An arginine, with its long greasy stem and positively charged tip, stands among leucines on a helix of ribosomal RNA small subunit methyltransferase G from Borreliaceae. That helical surface is our target, and the binder is a 112-residue nanobody, numbered sequentially rather than by an antibody scheme.

The target: MISDIEFALSEHNFQFAYKDLQKINLYIKRILLLNTRFNLISNSNSNFNSILNLHVIDSLLGLSTVKEINPSEVLDVGSGAGFPGIILAIFDSSRKYYLLERSKKKSTFLKMIKLELDLENVKILEYEIEKEKKKYEFITIRAFRNMNEYALILKNLLKGGGLIMAYKGKFDRINLEVNQIKNLFSKIEVKSLNSKLRVDRNLVLLYR

The starting nanobody: EVQLVESGGGLVQAGGSLRLSCVASGIISSRYSQAWYRQPPGNERDWVATIGKSGGFAADSVKGRFTVSRDNAKNTLYLQMNSLEPEDTATYYCWDVRRQIWGQGTLVTVSS

Predicted structure:
């Protein structure tokens, strides 16, 4: 529980306060408790260690990139159960995170968890992305869809000089997807996220 | 060591109302969140409503029928339940978010 979280964060050299451990522990417990109602994660991964390693740690692997770019605010698109948006917001409490989720069911879970984790830096946006008119310096997305399905829509939400950070899997698949969208962006960068617990994880940075 | 004790449960006919109370043995603060959960027979605990710094928020299944409130002077969390349905039958638990503790629960039975 708390000790498992502390061990996992230390294994990946993440800095943390005890309050961060408490928030992560409660968040995982609420996902486990409410998954049947909200369908937040797959049943095969519905256990503490799977959520910790496959979702929490995975989300955190993008934190250094957010801090290096240092945007004033971040938009997390299709937040679902809150990955990566809730996790980044816990560990980056001075930065504003907007979590966009069109599903009433999932946005209700996100609103509840924002209150239970006392996340003052989080705002839940419950509408379709096509209705978003605000522009952002930094957009996150973690989805199993091909990037060509969302790249143009998200590009239109970027400020000049902004970027999309997409959490992706295998490099071979990324290369195929990048060829479909490379003309939309001034620069595309792939950062390896491989770790002791996860292989074939990458961040794809799509610069406007 | 803070403890939470729920009360106000009982048997009620469909369409009726109940008010649940959860008394804390220590100070509850409007700065932190408290919540109501319920466990229907044979099912897992499910979220009902949460009250935080800026007010209350309820699950869709009870929205408009249930209202969460608190009286910090009495260290008490309330759940006003109106227009009760048989599907609302459950053991109701209060939850102190900051302390991460549950109450003992109070049984609500709604007959048709």
């Amino acid at each position: 529980m708390i000790s498992d979280i502390e061990f996992a964060l230390s294994e990946h050299n993440f800095q943390f306060a005890y309050k961060d451990l408490q928030k992560i522990n409660l968040y995982i417990k609420r996902i486990l408790l409410l998954n049947t109602r909200f369908n937040l994660i797959s049943n095969s991964n519905s256990n503490f260690n799977s959520i910790l390693n496959l979702h929490v740690i995975d989300s955190l692997l993008g934190l250094s990139t957010v801090k290096e770019i240092n945007p004033s605010e971040v938009l997390d698109v299709g937040s679902g159960a809150g990955f990566p948006g809730i996790i980044l917001a816990i560990f980056d409490s001075s930065r504003k995170y907007y979590l966009l989720e069109r599903s009433k069911k999932k946005s209700t879970f996100l609103k509840m968890i924002k209150l239970e984790l006392d996340l003052e830096n989080v705002k839940i946006l419950e509408y379709e992305i096509e209705k978003e008119k605000k522009k952002y310096e930094f957009i996150t997305i973690r989805a199993f869809r091909n990037m060509n399905e969302y790249a143009l829509i998200l590009k239109n939400l970027l400020k000049g000089g902004g970027l999309i950070m997409a959490y992706k899997g295998k490099f071979d698949r990324i290369n195929l997807e990048v060829n479909q969208i490379k003309n939309l962006f001034s620069k595309i960068e792939v950062k390896s996220l491989n770790s002791k617990l996860r292989v074939d994880r990458n961040l794809v940075l799509l610069y406007r | 060591e803070v403890q939470l004790v729920e009360s106000g449960g009982g048997l009620v006919q469909a369409g009726g109302s109940l008010r649940l109370s959860c008394v804390a043995s220590g100070i509850i603060s409007s700065r932190y969140s408290q919540a109501w959960y319920r466990q229907p027979p044979g099912n897992e605990r499910d979220w009902v409503a949460t009250i935080g710094k800026s007010g209350g928020f309820a699950a869709d299944s009870v929205k408009g029928r249930f209202t969460v409130s608190r009286d910090n002077a009495k260290n008490t969390l309330y759940l006003q339940m109106n227009s009760l349905e048989p599907e609302d039958t459950a053991t109701y638990y209060c939850w102190d978010v900051r302390r991460q503790i549950w109450g003992q629960g109070t049984l609500v039975t709604v007959s048709s």

Every structure and outcome here comes from computer prediction of the interface, and nothing is measured.

Is predicted binding diminished by swapping the binder's phenylalanine 57 to valine? No, it is enhanced. This CDR2 side chain gives up the target's Thr108 but still rests on Lys111, Met112 and Leu115, while the binder's Asp60 reaches target Lys104. The smaller group may let the surfaces settle together. This candidate becomes the running best.

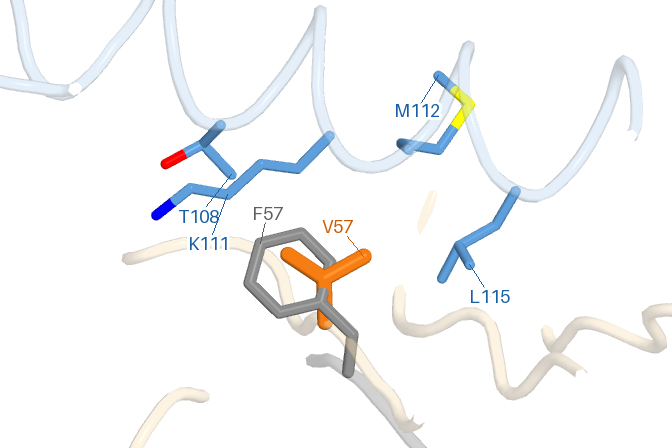
Phenylalanine 57 (gray) to valine (orange), with target Thr108, Lys111, Met112 and Leu115 in blue. Throughout, dashed lines are the polar contacts of just the one model drawn; some don't hold up in repeat predictions, and the text doesn't count them.

How does serine 54 to threonine rate as a modification? Most likely neutral for predicted binding. The CDR2 serine only grazes the target's Lys114 and Leu115, and threonine grazes just Leu115, so its extra methyl seems to have little to do. Serine stays.

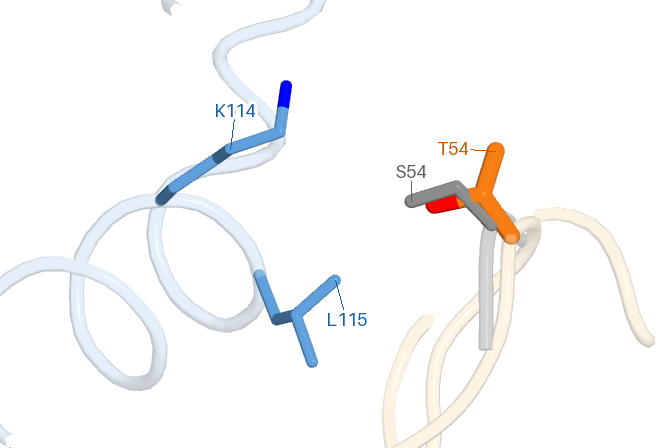
Serine 54 to threonine, near target Lys114 and Leu115.

Say we swap glutamine 100 to glutamate: gain, loss or no real change? A large predicted loss. In CDR3, the glutamine brushes the target's Gln22 and Leu26, whereas glutamate forms a salt bridge with Lys29. But the binder's Tyr37 loses its packing on target Arg30 and its hydrogen bond to Glu116, which may outweigh the new charge pair. The swap is dropped.

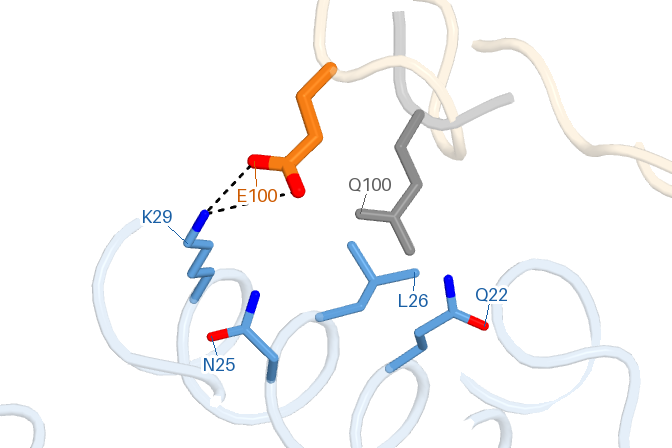
Glutamine 100 to glutamate, with target Gln22, Asn25, Leu26 and Lys29.

Which is predicted to bind more tightly, the running best or a candidate with arginine 31 to lysine, alanine 35 to proline, serine 54 to threonine and glycine 56 to aspartate? The running best, by a wide computed margin. All four positions, in CDR1 and CDR2, skim the target before and after. Elsewhere, hydrogen bonds vanish from binder Ser33 to the target's Leu115 backbone and from binder Tyr37 to target Glu116. Proline may distort the backbone, but no swap can be singled out.

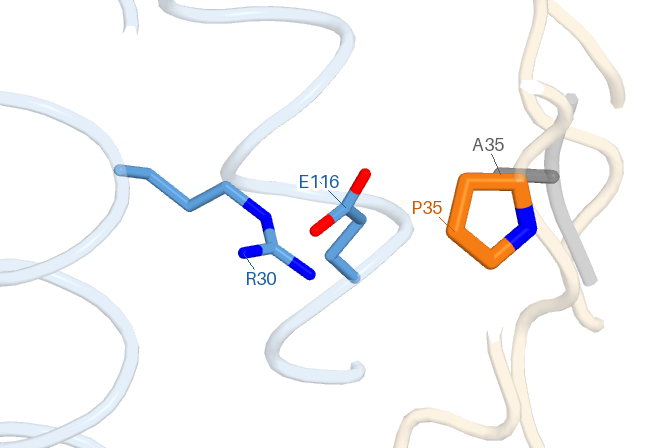
Alanine 35 to proline, near target Arg30 and Glu116.

Is a candidate with glutamine 34 to methionine and glutamine 100 to glutamate expected to bind worse? Yes, in the model, so it is set aside. Position 34, in CDR1, has no lasting target contact either way. Glutamate again pairs with the target's Lys29, and the binder's Tyr37 again loses its hydrogen bond to target Glu116.

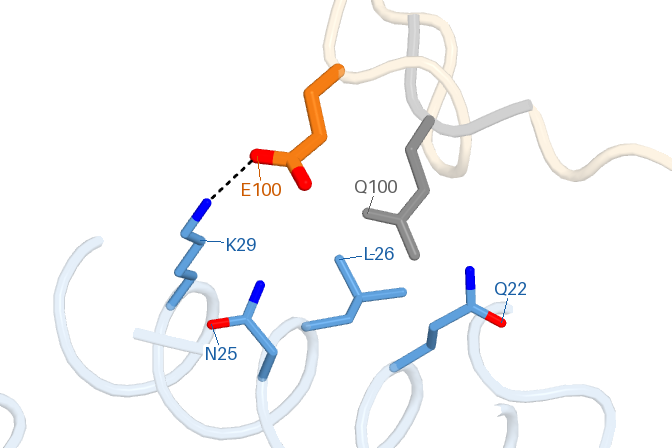
Glutamine 100 to glutamate, beside target Gln22, Asn25, Leu26 and Lys29.

How does the binder fare with serine 33 to proline, glycine 56 to threonine, tryptophan 95 to phenylalanine and valine 97 to threonine? It is predicted to fare better. In CDR1, proline trades a hydrogen bond to the target's Leu115 backbone for packing on Leu115 and Glu116, while binder position 56 stays peripheral. In CDR3, phenylalanine covers target Leu26 as well as Arg30, and threonine 97 moves from Glu116 to Leu26. The binder's Gln100 also gains hydrogen bonds to target Asn25 and the Gln22 backbone. The credit cannot be divided here, and all four swaps join the running best.

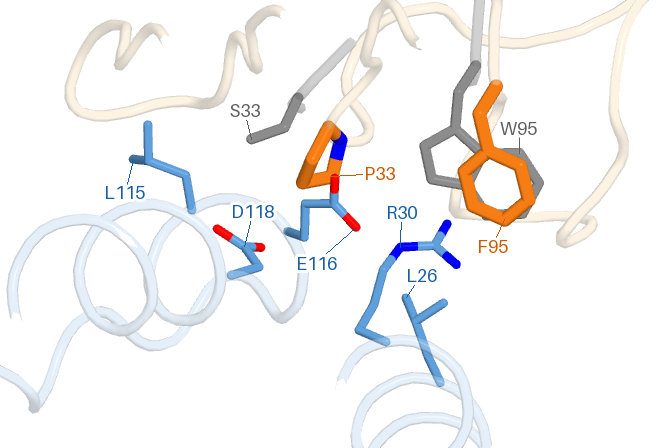
Serine 33 to proline and tryptophan 95 to phenylalanine, with target Leu26, Arg30, Leu115 and Glu116.

Do proline 33 to asparagine and serine 54 to alanine diminish predicted binding? No, it is about the same. Asparagine replaces proline's packing with a hydrogen bond to the target's Leu115 backbone and contact with Asp118, apparently an even exchange. Alanine remains at the fringe. The running best stands.

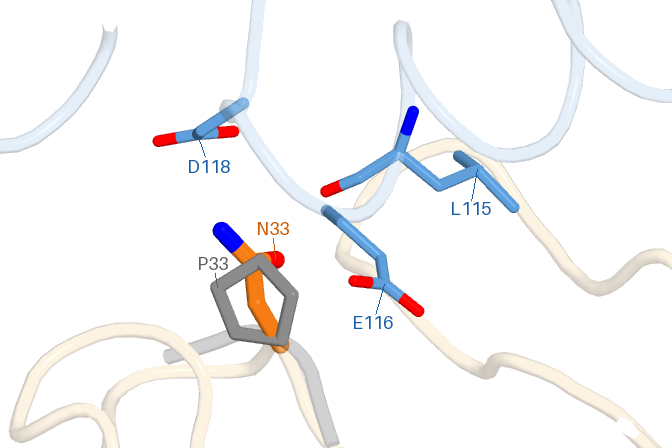
Proline 33 to asparagine, with target Leu115, Glu116 and Asp118.

How should we rate serine 54 to histidine? Probably neutral, by the prediction. Histidine reaches farther than serine, lying against the target's Glu120 and hydrogen bonding to it. At this edge of the site, such a bond may be worth little more than one to water. The swap is not kept.

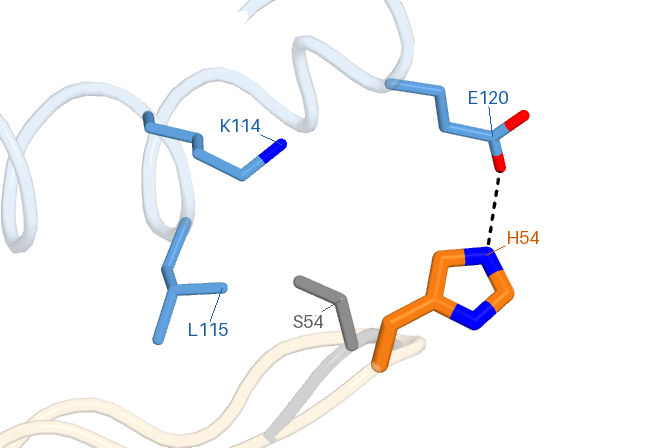
Serine 54 to histidine, with target Lys114, Leu115 and Glu120.

Suppose we combine alanine 35 to arginine, glycine 55 to tryptophan, phenylalanine 95 to tyrosine and arginine 98 to tyrosine: gain, loss or neither? A large predicted loss, and the candidate is discarded. Previously, the phenylalanine lay on the target's Leu26 and Arg30, and the other three made only glancing contact. Now the model cannot place the binder reliably. Crowding at the formerly tiny positions 35 and 55 is plausible, but there are no dependable contacts to check.

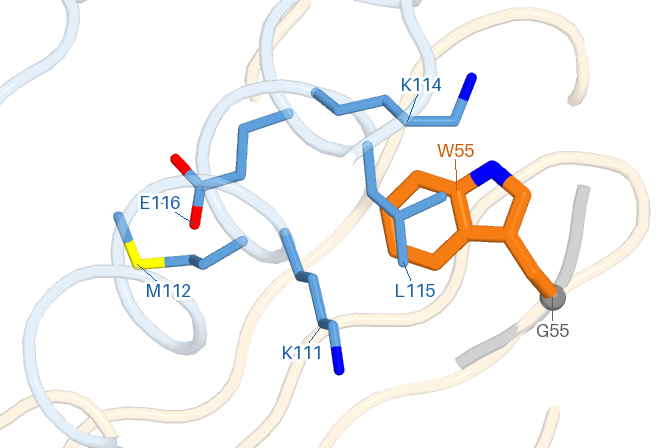
Glycine 55 to tryptophan, overlaid on the earlier pose near target Lys111, Met112, Lys114, Leu115 and Glu116.

Between the running best and a candidate with phenylalanine 95 to histidine, which is expected to bind more tightly? The running best is. Histidine hydrogen bonds to the target's Arg30 but gives up packing on it and on Leu26, and the binder's Gln100 loses its hold on target Gln22, Asn25 and Leu26. A nonpolar ring seems to suit the leucine and the arginine's stem better.

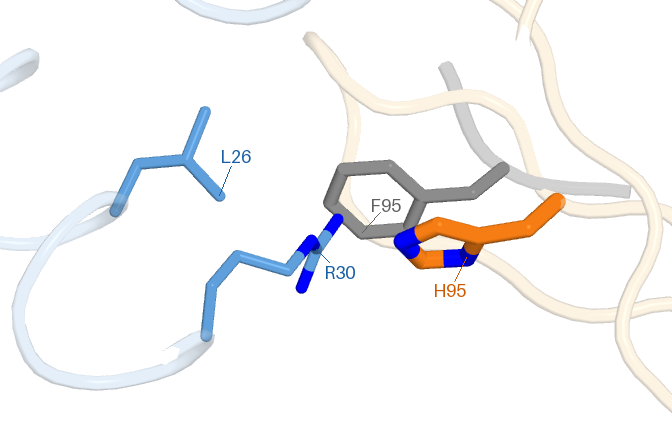
Phenylalanine 95 to histidine, with target Leu26 and Arg30.

Is a candidate with threonine 50 to serine and phenylalanine 95 to lysine predicted to bind worse? Yes, far worse, and neither swap is kept. Serine, in CDR2, retains the hydrogen bond to the target's Glu116 but loses Leu115. Lysine leaves target Leu26 and puts a positive charge beside Arg30. Repulsion and lost packing could both contribute.

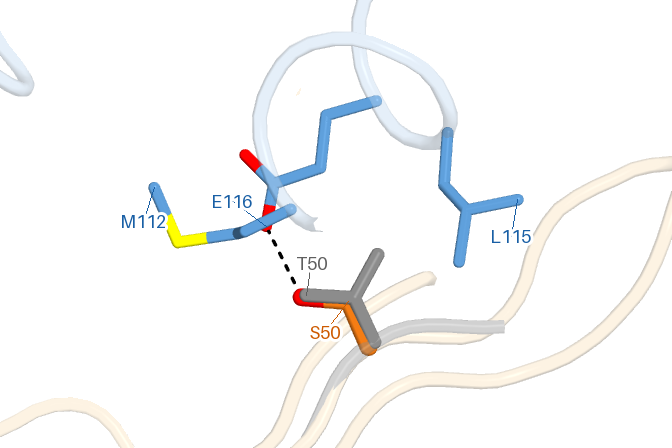
Threonine 50 to serine, with target Met112, Leu115 and Glu116.

How does a candidate fare with alanine 35 to isoleucine, serine 54 to tyrosine, threonine 97 to isoleucine and arginine 98 to asparagine? Far worse, as modelled, so it goes no further. Of the old residues, only the threonine presses on the target, at Leu26. No trustworthy arrangement emerges for the new ones, so contacts cannot explain the result.

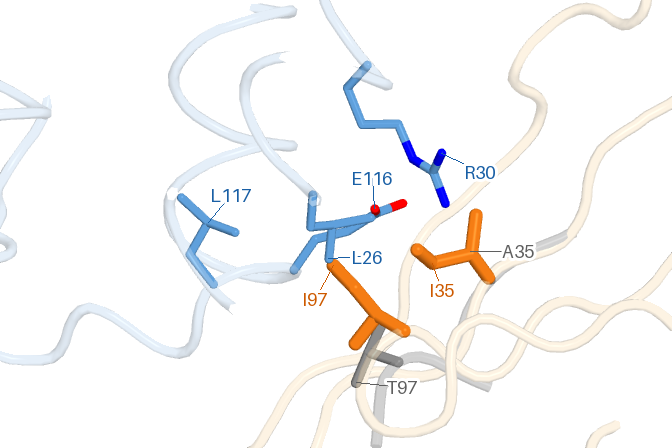
Threonine 97 to isoleucine and alanine 35 to isoleucine, overlaid on the earlier pose near target Leu26, Arg30, Glu116 and Leu117.

Is computed binding diminished by serine 29 to valine? Yes, it is, so serine stays. Neither side chain at this CDR1 position steadily meets the target. Yet the binder's Thr97 slips off target Leu26, and its Gln100 loses the hydrogen bonds to Gln22 and Asn25. The effect looks indirect, perhaps passed along through loop shape.

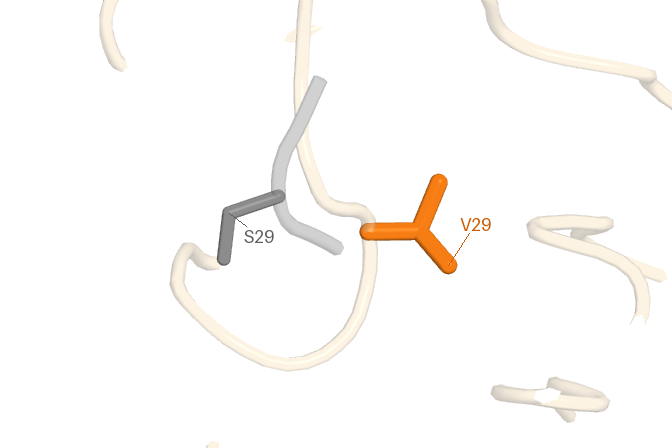
Serine 29 to valine, with the old binder overlaid on the new pose and no target residue near enough to draw.

How do alanine 58 to tyrosine and glutamine 100 to glutamate rate together? Most likely beneficial for predicted binding. Position 58, in CDR2, only brushes the target's Thr108 either way. Glutamate gives up glutamine's hydrogen bonds, keeps its packing on target Leu26, and forms salt bridges with both Lys29 and Arg30. The backbone of binder Thr97 also hydrogen bonds to Arg30, though binder Tyr37 lets go of it. In the earlier candidates glutamate reached only Lys29, so its value seems to depend on its surroundings, and the tyrosine's share is unknown. Both swaps enter the running best.

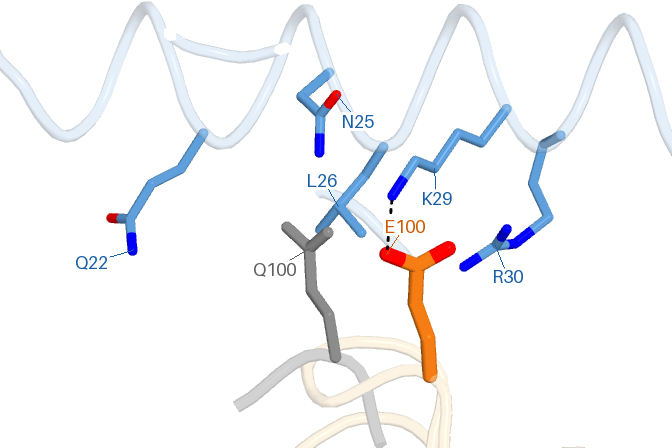
Glutamine 100 to glutamate, with target Gln22, Asn25, Leu26, Lys29 and Arg30.

Say we introduce proline 33 to leucine, threonine 50 to isoleucine, serine 54 to leucine and valine 57 to phenylalanine: gain, loss or no change? A large computed loss, and none is retained. Leucine 33 loses the target's Glu116, but the others spread out: isoleucine from Met112 onto Leu115 and Glu116, leucine 54 onto Lys114 and Glu120, and phenylalanine onto Thr108 and Met112. The binder shifts, separating its Glu100 from target Arg30 and its Asp60 from Lys104. The added CDR2 bulk may be levering it out of place.

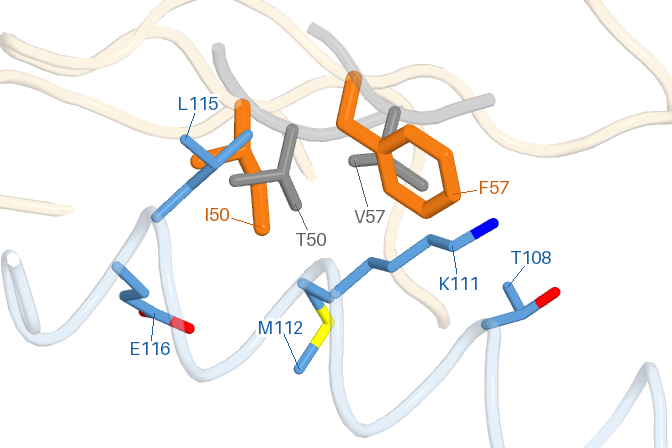
Valine 57 to phenylalanine and threonine 50 to isoleucine, with target Thr108, Lys111, Met112, Leu115 and Glu116.

Which is predicted to bind more tightly, a candidate with phenylalanine 95 to tryptophan or the running best? The model prefers the running best. Tryptophan still lies on the target's Arg30 and adds a hydrogen bond to Glu116. However, the binder's Thr97 loses its backbone bond to target Arg30, its Thr50 leaves Met112, and its Glu100 comes off Leu26. The larger ring appears to unsettle its neighbors.

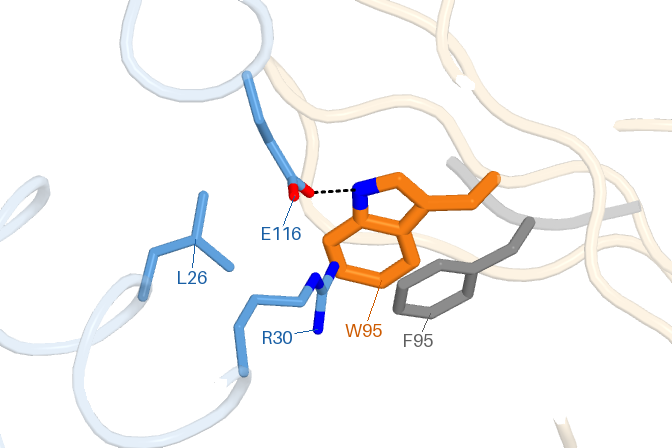
Phenylalanine 95 to tryptophan, with target Leu26, Arg30 and Glu116.

The overall best therefore carries Pro33, Thr56, Val57, Tyr58, Phe95, Thr97 and Glu100. It is predicted to bind far better than the start, with a confidently modelled interface.

Its sequence: EVQLVESGGGLVQAGGSLRLSCVASGIISSRYPQAWYRQPPGNERDWVATIGKSGTVYADSVKGRFTVSRDNAKNTLYLQMNSLEPEDTATYYCFDTRREIWGQGTLVTVSS

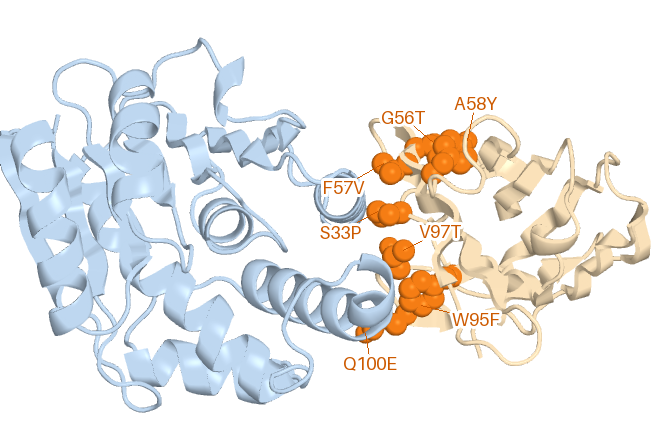
The final complex, with the target pale blue, the binder pale orange and the changed side chains as orange spheres.

So what does this target want? Around its Leu26, Lys29 and Arg30, the predictions favor phenylalanine at binder position 95, over both histidine and tryptophan. They favor glutamate at 100 in a setting where it reaches both positive charges, with the binder's Thr97 backbone also holding Arg30.

Along the target's Lys111, Met112, Leu115 and Glu116, they favor compact side chains: valine at binder position 57, accompanied by Thr50 and Pro33, though asparagine can apparently serve at 33. The framework supplies the rest, with binder Tyr37 and Trp102 on target Leu33, binder Asp46 paired with target Arg37, and binder Trp47 on target Phe38, Thr108 and Met112.

Binder position 54 tolerates several side chains without predicted gain. The predictions discourage valine at 29 and, less certainly because other swaps came along, positive charge at 95, replacing Ala35 and piling bulk into CDR2. Above all, they favor a new contact only when the rest of the interface stays well seated.